# Editing a minibinder against a head-tail joining protein

The target is a head-tail joining protein from Alphaproteobacteria, or possibly one domain of it. Its binding site combines a largely nonpolar N-terminal helix with neighboring strands and loops that carry several charged and polar side chains.

Target sequence: MSAFSRAVDAAFRNVDIASDAIYQVGGAGLQTNVRVILSSPDRVAQFSSGRFVVDSVGLEVRVADAPELAVDDMFIIGTDTYVVIGAPERDSQRLVWSAEVKLAV

Starting binder, 79 residues: SFDFSAMSDDDLIEALVEIIKALRKDGFTVSEVMMMLYRYAQDEDFDPERDLGLSNVDSPAMRELVELAREFRRRRRRQ

Backbone model:
Amino acid sequence: MSAFSRAVDAAFRNVDIASDAIYQVGGAGLQTNVRVILSSPDRVAQFSSGRFVVDSVGLEVRVADAPELAVDDMFIIGTDTYVVIGAPERDSQRLVWSAEVKLAV
Amino acid sequence: SFDFSAMSDDDLIEALVEIIKALRKDGFTVSEVMMMLYRYAQDEDFDPERDLGLSNVDSPAMRELVELAREFRRRRRRQ
Repeated sequence: MSAFSRAVDAAFRNVDIASDAIYQVGGAGLQTNVRVILSSPDRVAQFSSGRFVVDSVGLEVRVADAPELAVDDMFIIGTDTYVVIGAPERDSQRLVWSAEVKLAV
Repeated sequence: SFDFSAMSDDDLIEALVEIIKALRKDGFTVSEVMMMLYRYAQDEDFDPERDLGLSNVDSPAMRELVELAREFRRRRRRQ
């Protein structure tokens, strides 16, 4: 248990894996600084066997950093704003939210 | 050819971060890698293709993940 939690934290601290983001619940109001991991869309092509390129991407954030993560929440990464478009999945044993996001601007 | 049994806990975490980087290049998310690590550490018969529907699960980085998971399992049993 603690080794897995430490591993998750190490991954989110790593500059080659995770990025700084501003998290905003519902895209309005209070903003907090969090670490997030954007996923490559390349896996969608492997799942479908097709060449379909999905406009959305995967985003991961620690549950402790966004305990009520929901559709319409927003993450600002650099000059890009992403909006959560699908219901997030949480696995408390892994301590991480996984969400589908789409570039808003 | 890494001997995980000789590494400190901190060194194992650093090795896992490098394995995560390699697996992300193969299209796996951090959540997927951590889930596989957990499952391999719990069940030697775990098969990510059969049990989770994942593809591309036979790579050098994946073999390193399996060996690391076995080391985490061994250390947990000794505690």

The binder's first helix runs along the target from Arg6 to Ile17, while its second reaches target Phe4, Ile37, Glu60 and the loop around Gln93. All structures and binding effects here come from computation, not experiment. Each mutant is compared with the parent, meaning the best design so far.

1. Met35Glu is predicted to bind more tightly and becomes the parent. In the binder's second helix, methionine only grazes target Arg94, whereas glutamate hydrogen-bonds to both the backbone and side chain of target Ser92. Binder Tyr38 also gains packing and a hydrogen bond with target Asp91. These gains apparently outweigh some lost packing on the target helix and the negative charge now close to Asp91.

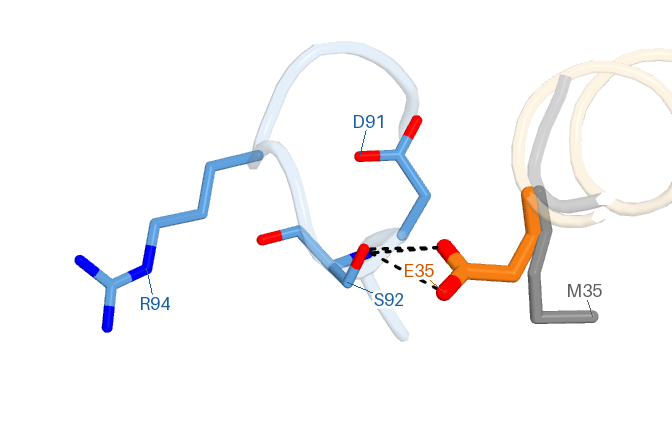
Met35Glu beside target Asp91, Ser92 and Arg94, with the old side chain gray, the new one orange and target residues blue. These views use one predicted model apiece and draw its polar contacts as dashes; a bond that most other predictions lack is treated as absent in the text.

2. Lys21Arg/Arg24His underperforms in silico and is dropped. In the first helix, Arg21 still touches target Ile17 but loses lysine's salt bridge to Asp16. Binder His24 keeps the hydrogen bond to the target's Leu38 backbone while shifting its packing from Ile17 to Ile37. The missing salt bridge is a plausible cost, though neither edit is tested alone.

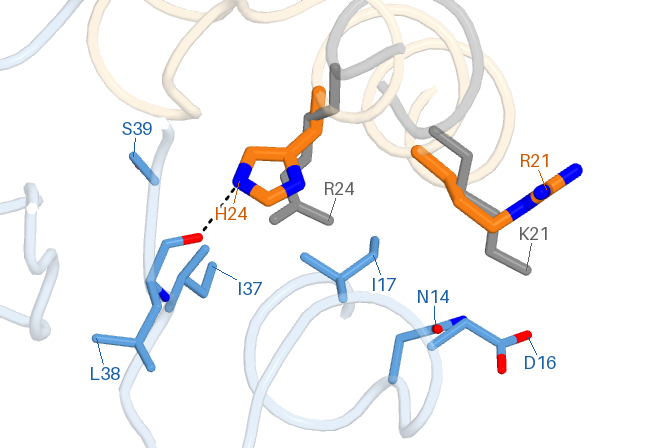
Lys21Arg/Arg24His with target Asp16, Ile17, Ile37 and Leu38.

3. Asp11Glu is predicted to be harmless, and the parent stays. Neither acid makes a lasting target contact from this first-helix position. Binder Tyr38 loses its hydrogen bond to target Asp91 at no evident cost.

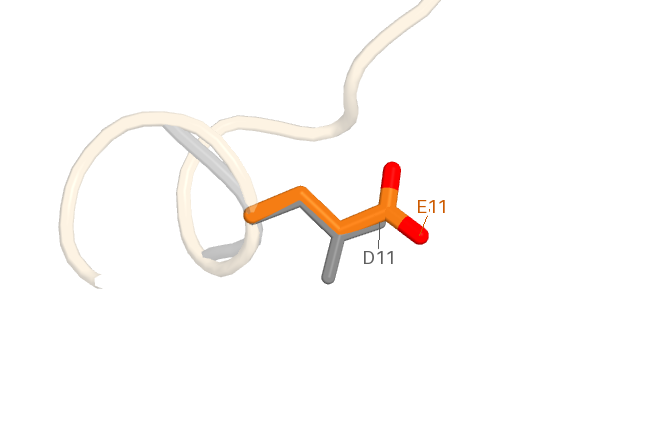
Asp11Glu, with no target residue near enough to draw.

4. Arg76Lys leaves predicted binding about the same and is set aside. In the fourth helix, arginine only brushes target Phe4, so lysine preserves the charge and gives up little by losing touch.

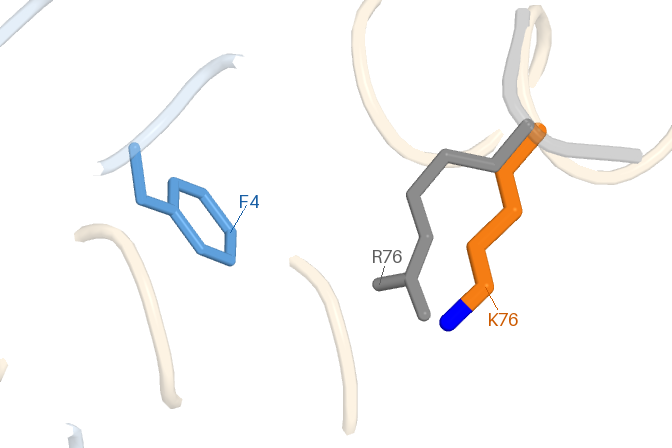
Arg76Lys near target Phe4.

5. Glu32Asp matches the parent in silico and is not kept. The shorter acid in the second helix loses a salt bridge to target Arg43, suggesting that this pairing contributes little.

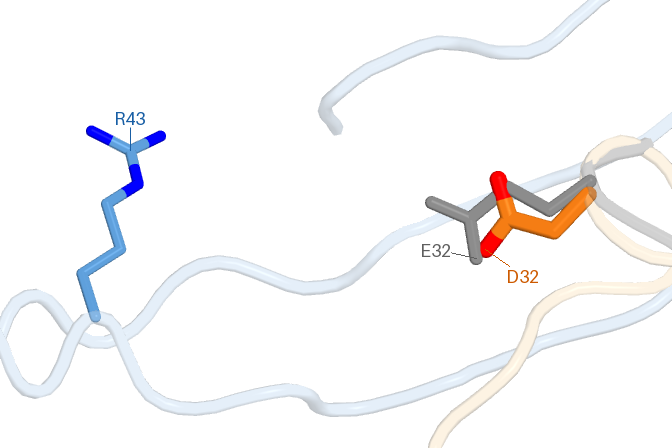
Glu32Asp near target Arg43.

6. Gly27Glu/Glu35Arg is predicted to destabilize the complex severely and is discarded. Glu27, in a binder loop, hydrogen-bonds to target Arg43 through its backbone. Binder Arg35, however, loses the bonds to target Ser92, and binder Tyr38 parts from target Asp91. Arginine cannot accept hydrogen bonds as glutamate does, which may explain the drop, but the loop edit could share the blame.

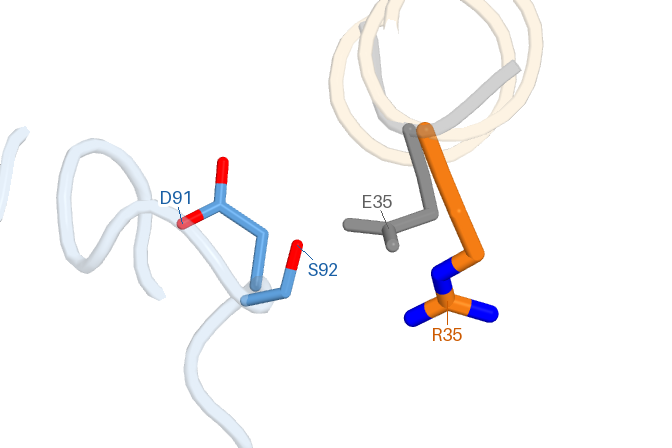
Glu35Arg with target Asp91 and Ser92.

7. Leu68Val outperforms the parent in silico and replaces it. Neither side chain has a steady hold on the target, but nearby Phe72, also in the binder's fourth helix, now rests against target Phe4. The smaller valine may let that helix settle differently, helping the interface indirectly.

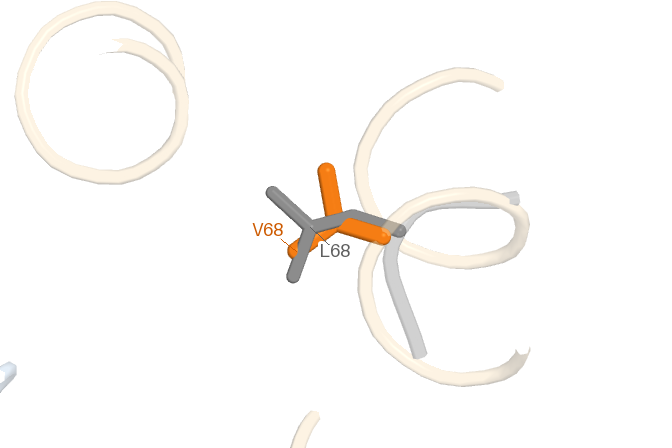
Leu68Val, with no target residue within drawing range.

8. Asp9Glu makes no clear predicted difference, so the parent stands. The longer first-helix side chain reaches target Ala3 and forms a salt bridge with Arg6, which aspartate only skims. Surface salt bridges often yield little because water competes for both charges.

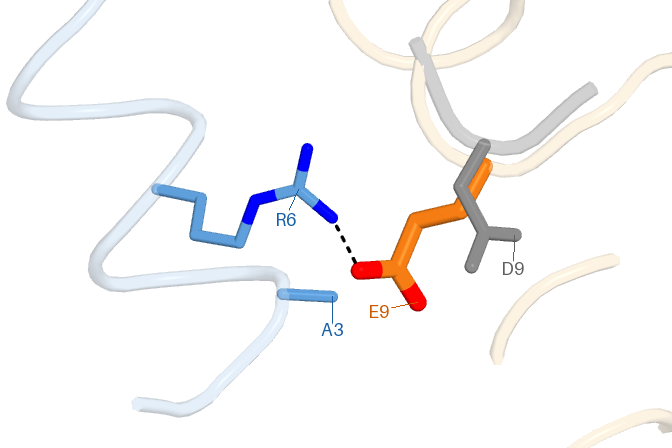
Asp9Glu beside target Ala3 and Arg6.

9. Asp10Gln/Phe28Leu is predicted to be neutral and is not carried forward. Glutamine in the first helix gives up a salt bridge to target Arg6, while binder loop position 28 has no stable target contact before or after. This bridge, too, appears dispensable.

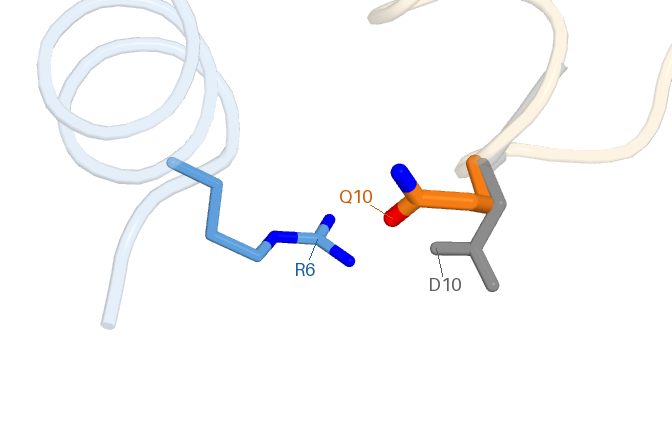
Asp10Gln beside target Arg6.

10. With Asp9Leu, computed binding holds level and the parent remains. Leucine lies against target Arg6 but cannot pair with its charge. Binder position 9 thus seems to accept acidic and nonpolar side chains about equally.

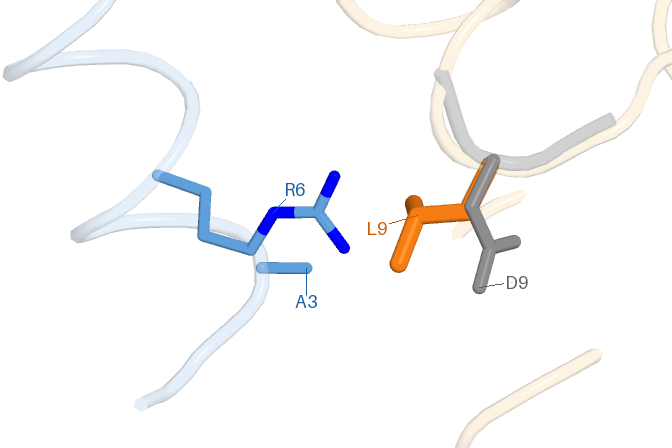
Asp9Leu with target Ala3 and Arg6.

11. Val17Leu performs like the parent in silico and is not adopted. This first-helix residue keeps target Ala10 and trades Asn14 for Ala11 and Ile17, nonpolar partners that suit leucine. Elsewhere, binder Met34 gains target Phe4 while binder Tyr38 loses target Asp91, so the changes may cancel.

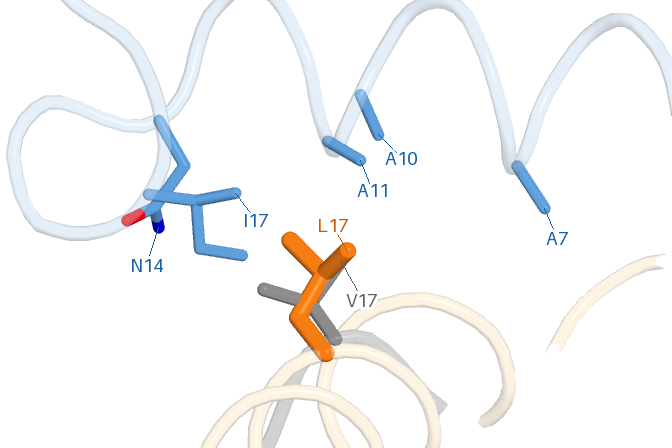
Val17Leu among target Ala7, Ala10, Ala11, Asn14 and Ile17.

12. Val30Phe/Arg76Lys is predicted to stabilize the complex, and both edits enter the parent. Early in the second helix, valine touches target Ile37 and bonds to Glu60 through its backbone. Phenylalanine loses that bond but spreads across target Ala11, Phe12, Ile37, Glu60 and Val96, apparently filling a mostly hydrophobic hollow between helix and strands. Binder Lys76 gives up arginine's contact with target Phe4. Since Arg76Lys alone is neutral in an earlier parent, the ring probably supplies the gain.

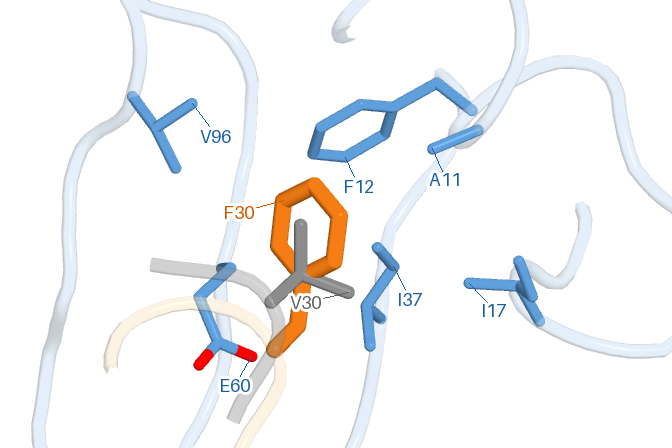
Val30Phe among target Ala11, Phe12, Ile37, Glu60 and Val96.

13. Phe72Met is predicted to be harmless but does not displace the parent. Methionine covers target Ala3 and Phe4 as the ring does, suggesting that this fourth-helix contact need not be aromatic.

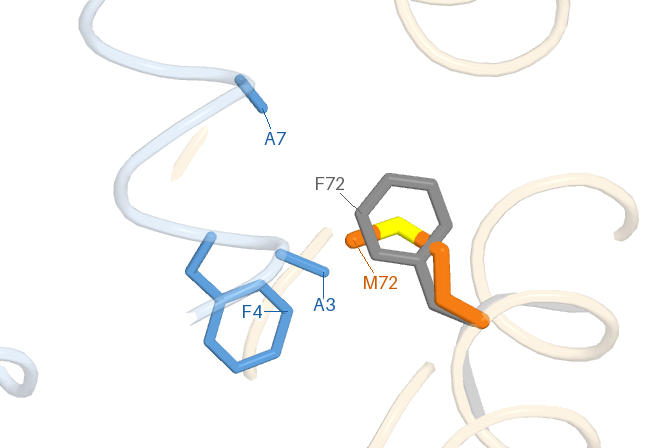
Phe72Met with target Ala3, Phe4 and Ala7.

14. Ser31Leu/Met34Tyr is predicted to bind more weakly and is rejected. Both second-helix edits add packing, leucine against target Asp91 and Val96, and tyrosine against target Phe4, Val8 and Asp91. Yet serine's side-chain hydrogen bonds to target Glu60 and Ser98 vanish, and binder Tyr38 loses target Asp91. Covering acidic groups while removing their polar partners may cost more than the packing returns, although the edits cannot be separated.

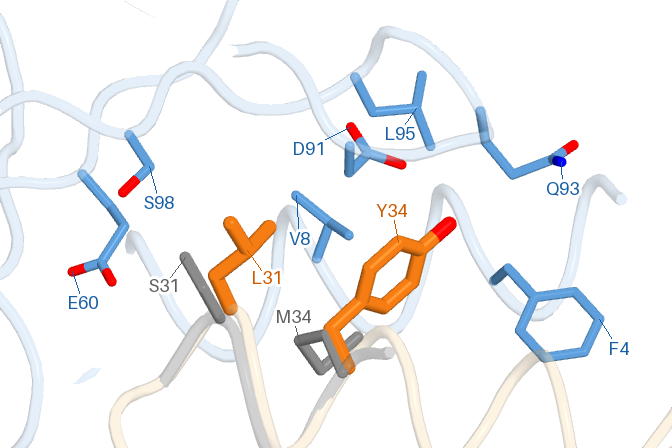
Ser31Leu/Met34Tyr with target Phe4, Val8, Glu60, Asp91 and Ser98.

15. Gly27Leu has little predicted effect, leaving the parent in place. The binder loop loses its backbone hydrogen bond to target Arg43 and gains no replacement, another hint that Arg43 is an optional partner.

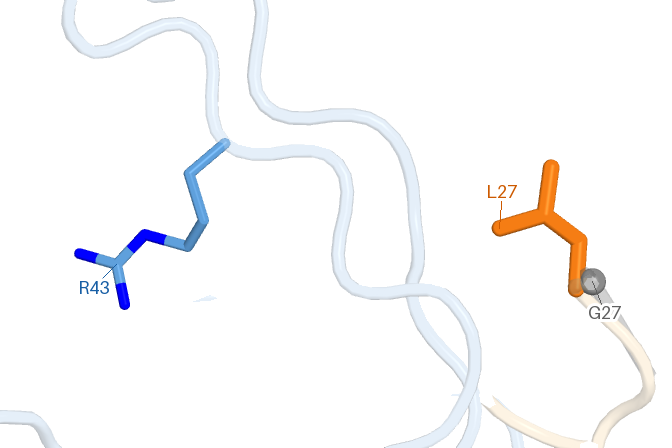
Gly27Leu near target Arg43.

16. Arg24Tyr/Tyr38His underperforms by a wide margin in silico and is discarded. Tyr24, in the first helix, preserves the bond to the target's Leu38 backbone. His38, in the second, still touches target Phe4 and Gln93 but leaves Asp91, hydrogen-bonding to Gln93 instead. Along that helix, binder Ser31 and Glu35 lose backbone-mediated bonds to target Glu60 and Ser92, and binder Ala41 leaves target Phe4. The whole helix may sit less well, though either edit could be responsible.

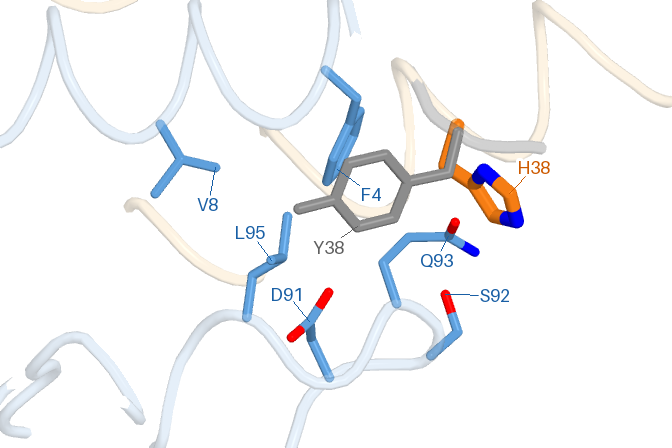
Tyr38His with target Phe4, Asp91, Ser92 and Gln93.

The best design is mutant 12, which carries Val30Phe/Met35Glu/Leu68Val/Arg76Lys. It is predicted to bind far more tightly than the starting binder, and its interface is modelled with confidence.

Final sequence: SFDFSAMSDDDLIEALVEIIKALRKDGFTFSEVMEMLYRYAQDEDFDPERDLGLSNVDSPAMRELVEVAREFRRRKRRQ

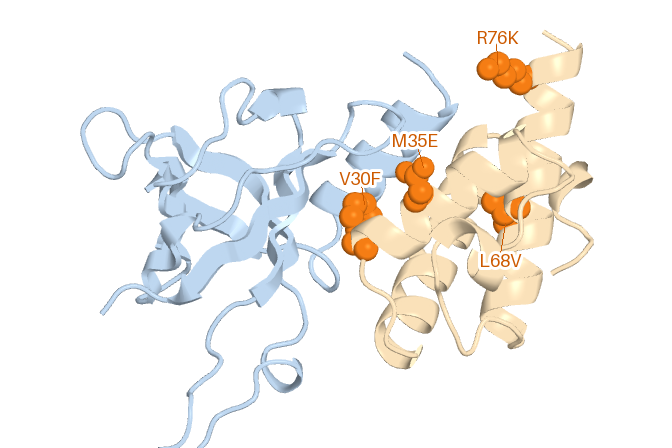
The final complex, with the target pale blue, the binder pale orange and side chains that differ from the start as orange spheres.

The predictions favor a binder anchored by its second helix: a large hydrophobic ring at position 30 against target Phe12, Ile37 and Val96, and glutamate at 35 to accept hydrogen bonds from target Ser92. Paired edits suggest, less directly, keeping a small hydroxyl side chain at 31 for target Glu60 and Ser98, tyrosine at 38 between target Phe4 and Asp91, and the binder's Lys21 and Arg24 facing target Asp16 and Leu38. In the fourth helix, valine is favored at 68, with phenylalanine or methionine at 72 to cover target Phe4.

Individual contacts with target Arg6 and Arg43 appear to matter little. The combinations to avoid, by these predictions, are those that strip the second helix of hydrogen bonds to target Glu60 or Ser92, or break the salt bridge to target Asp16, even when they add packing elsewhere.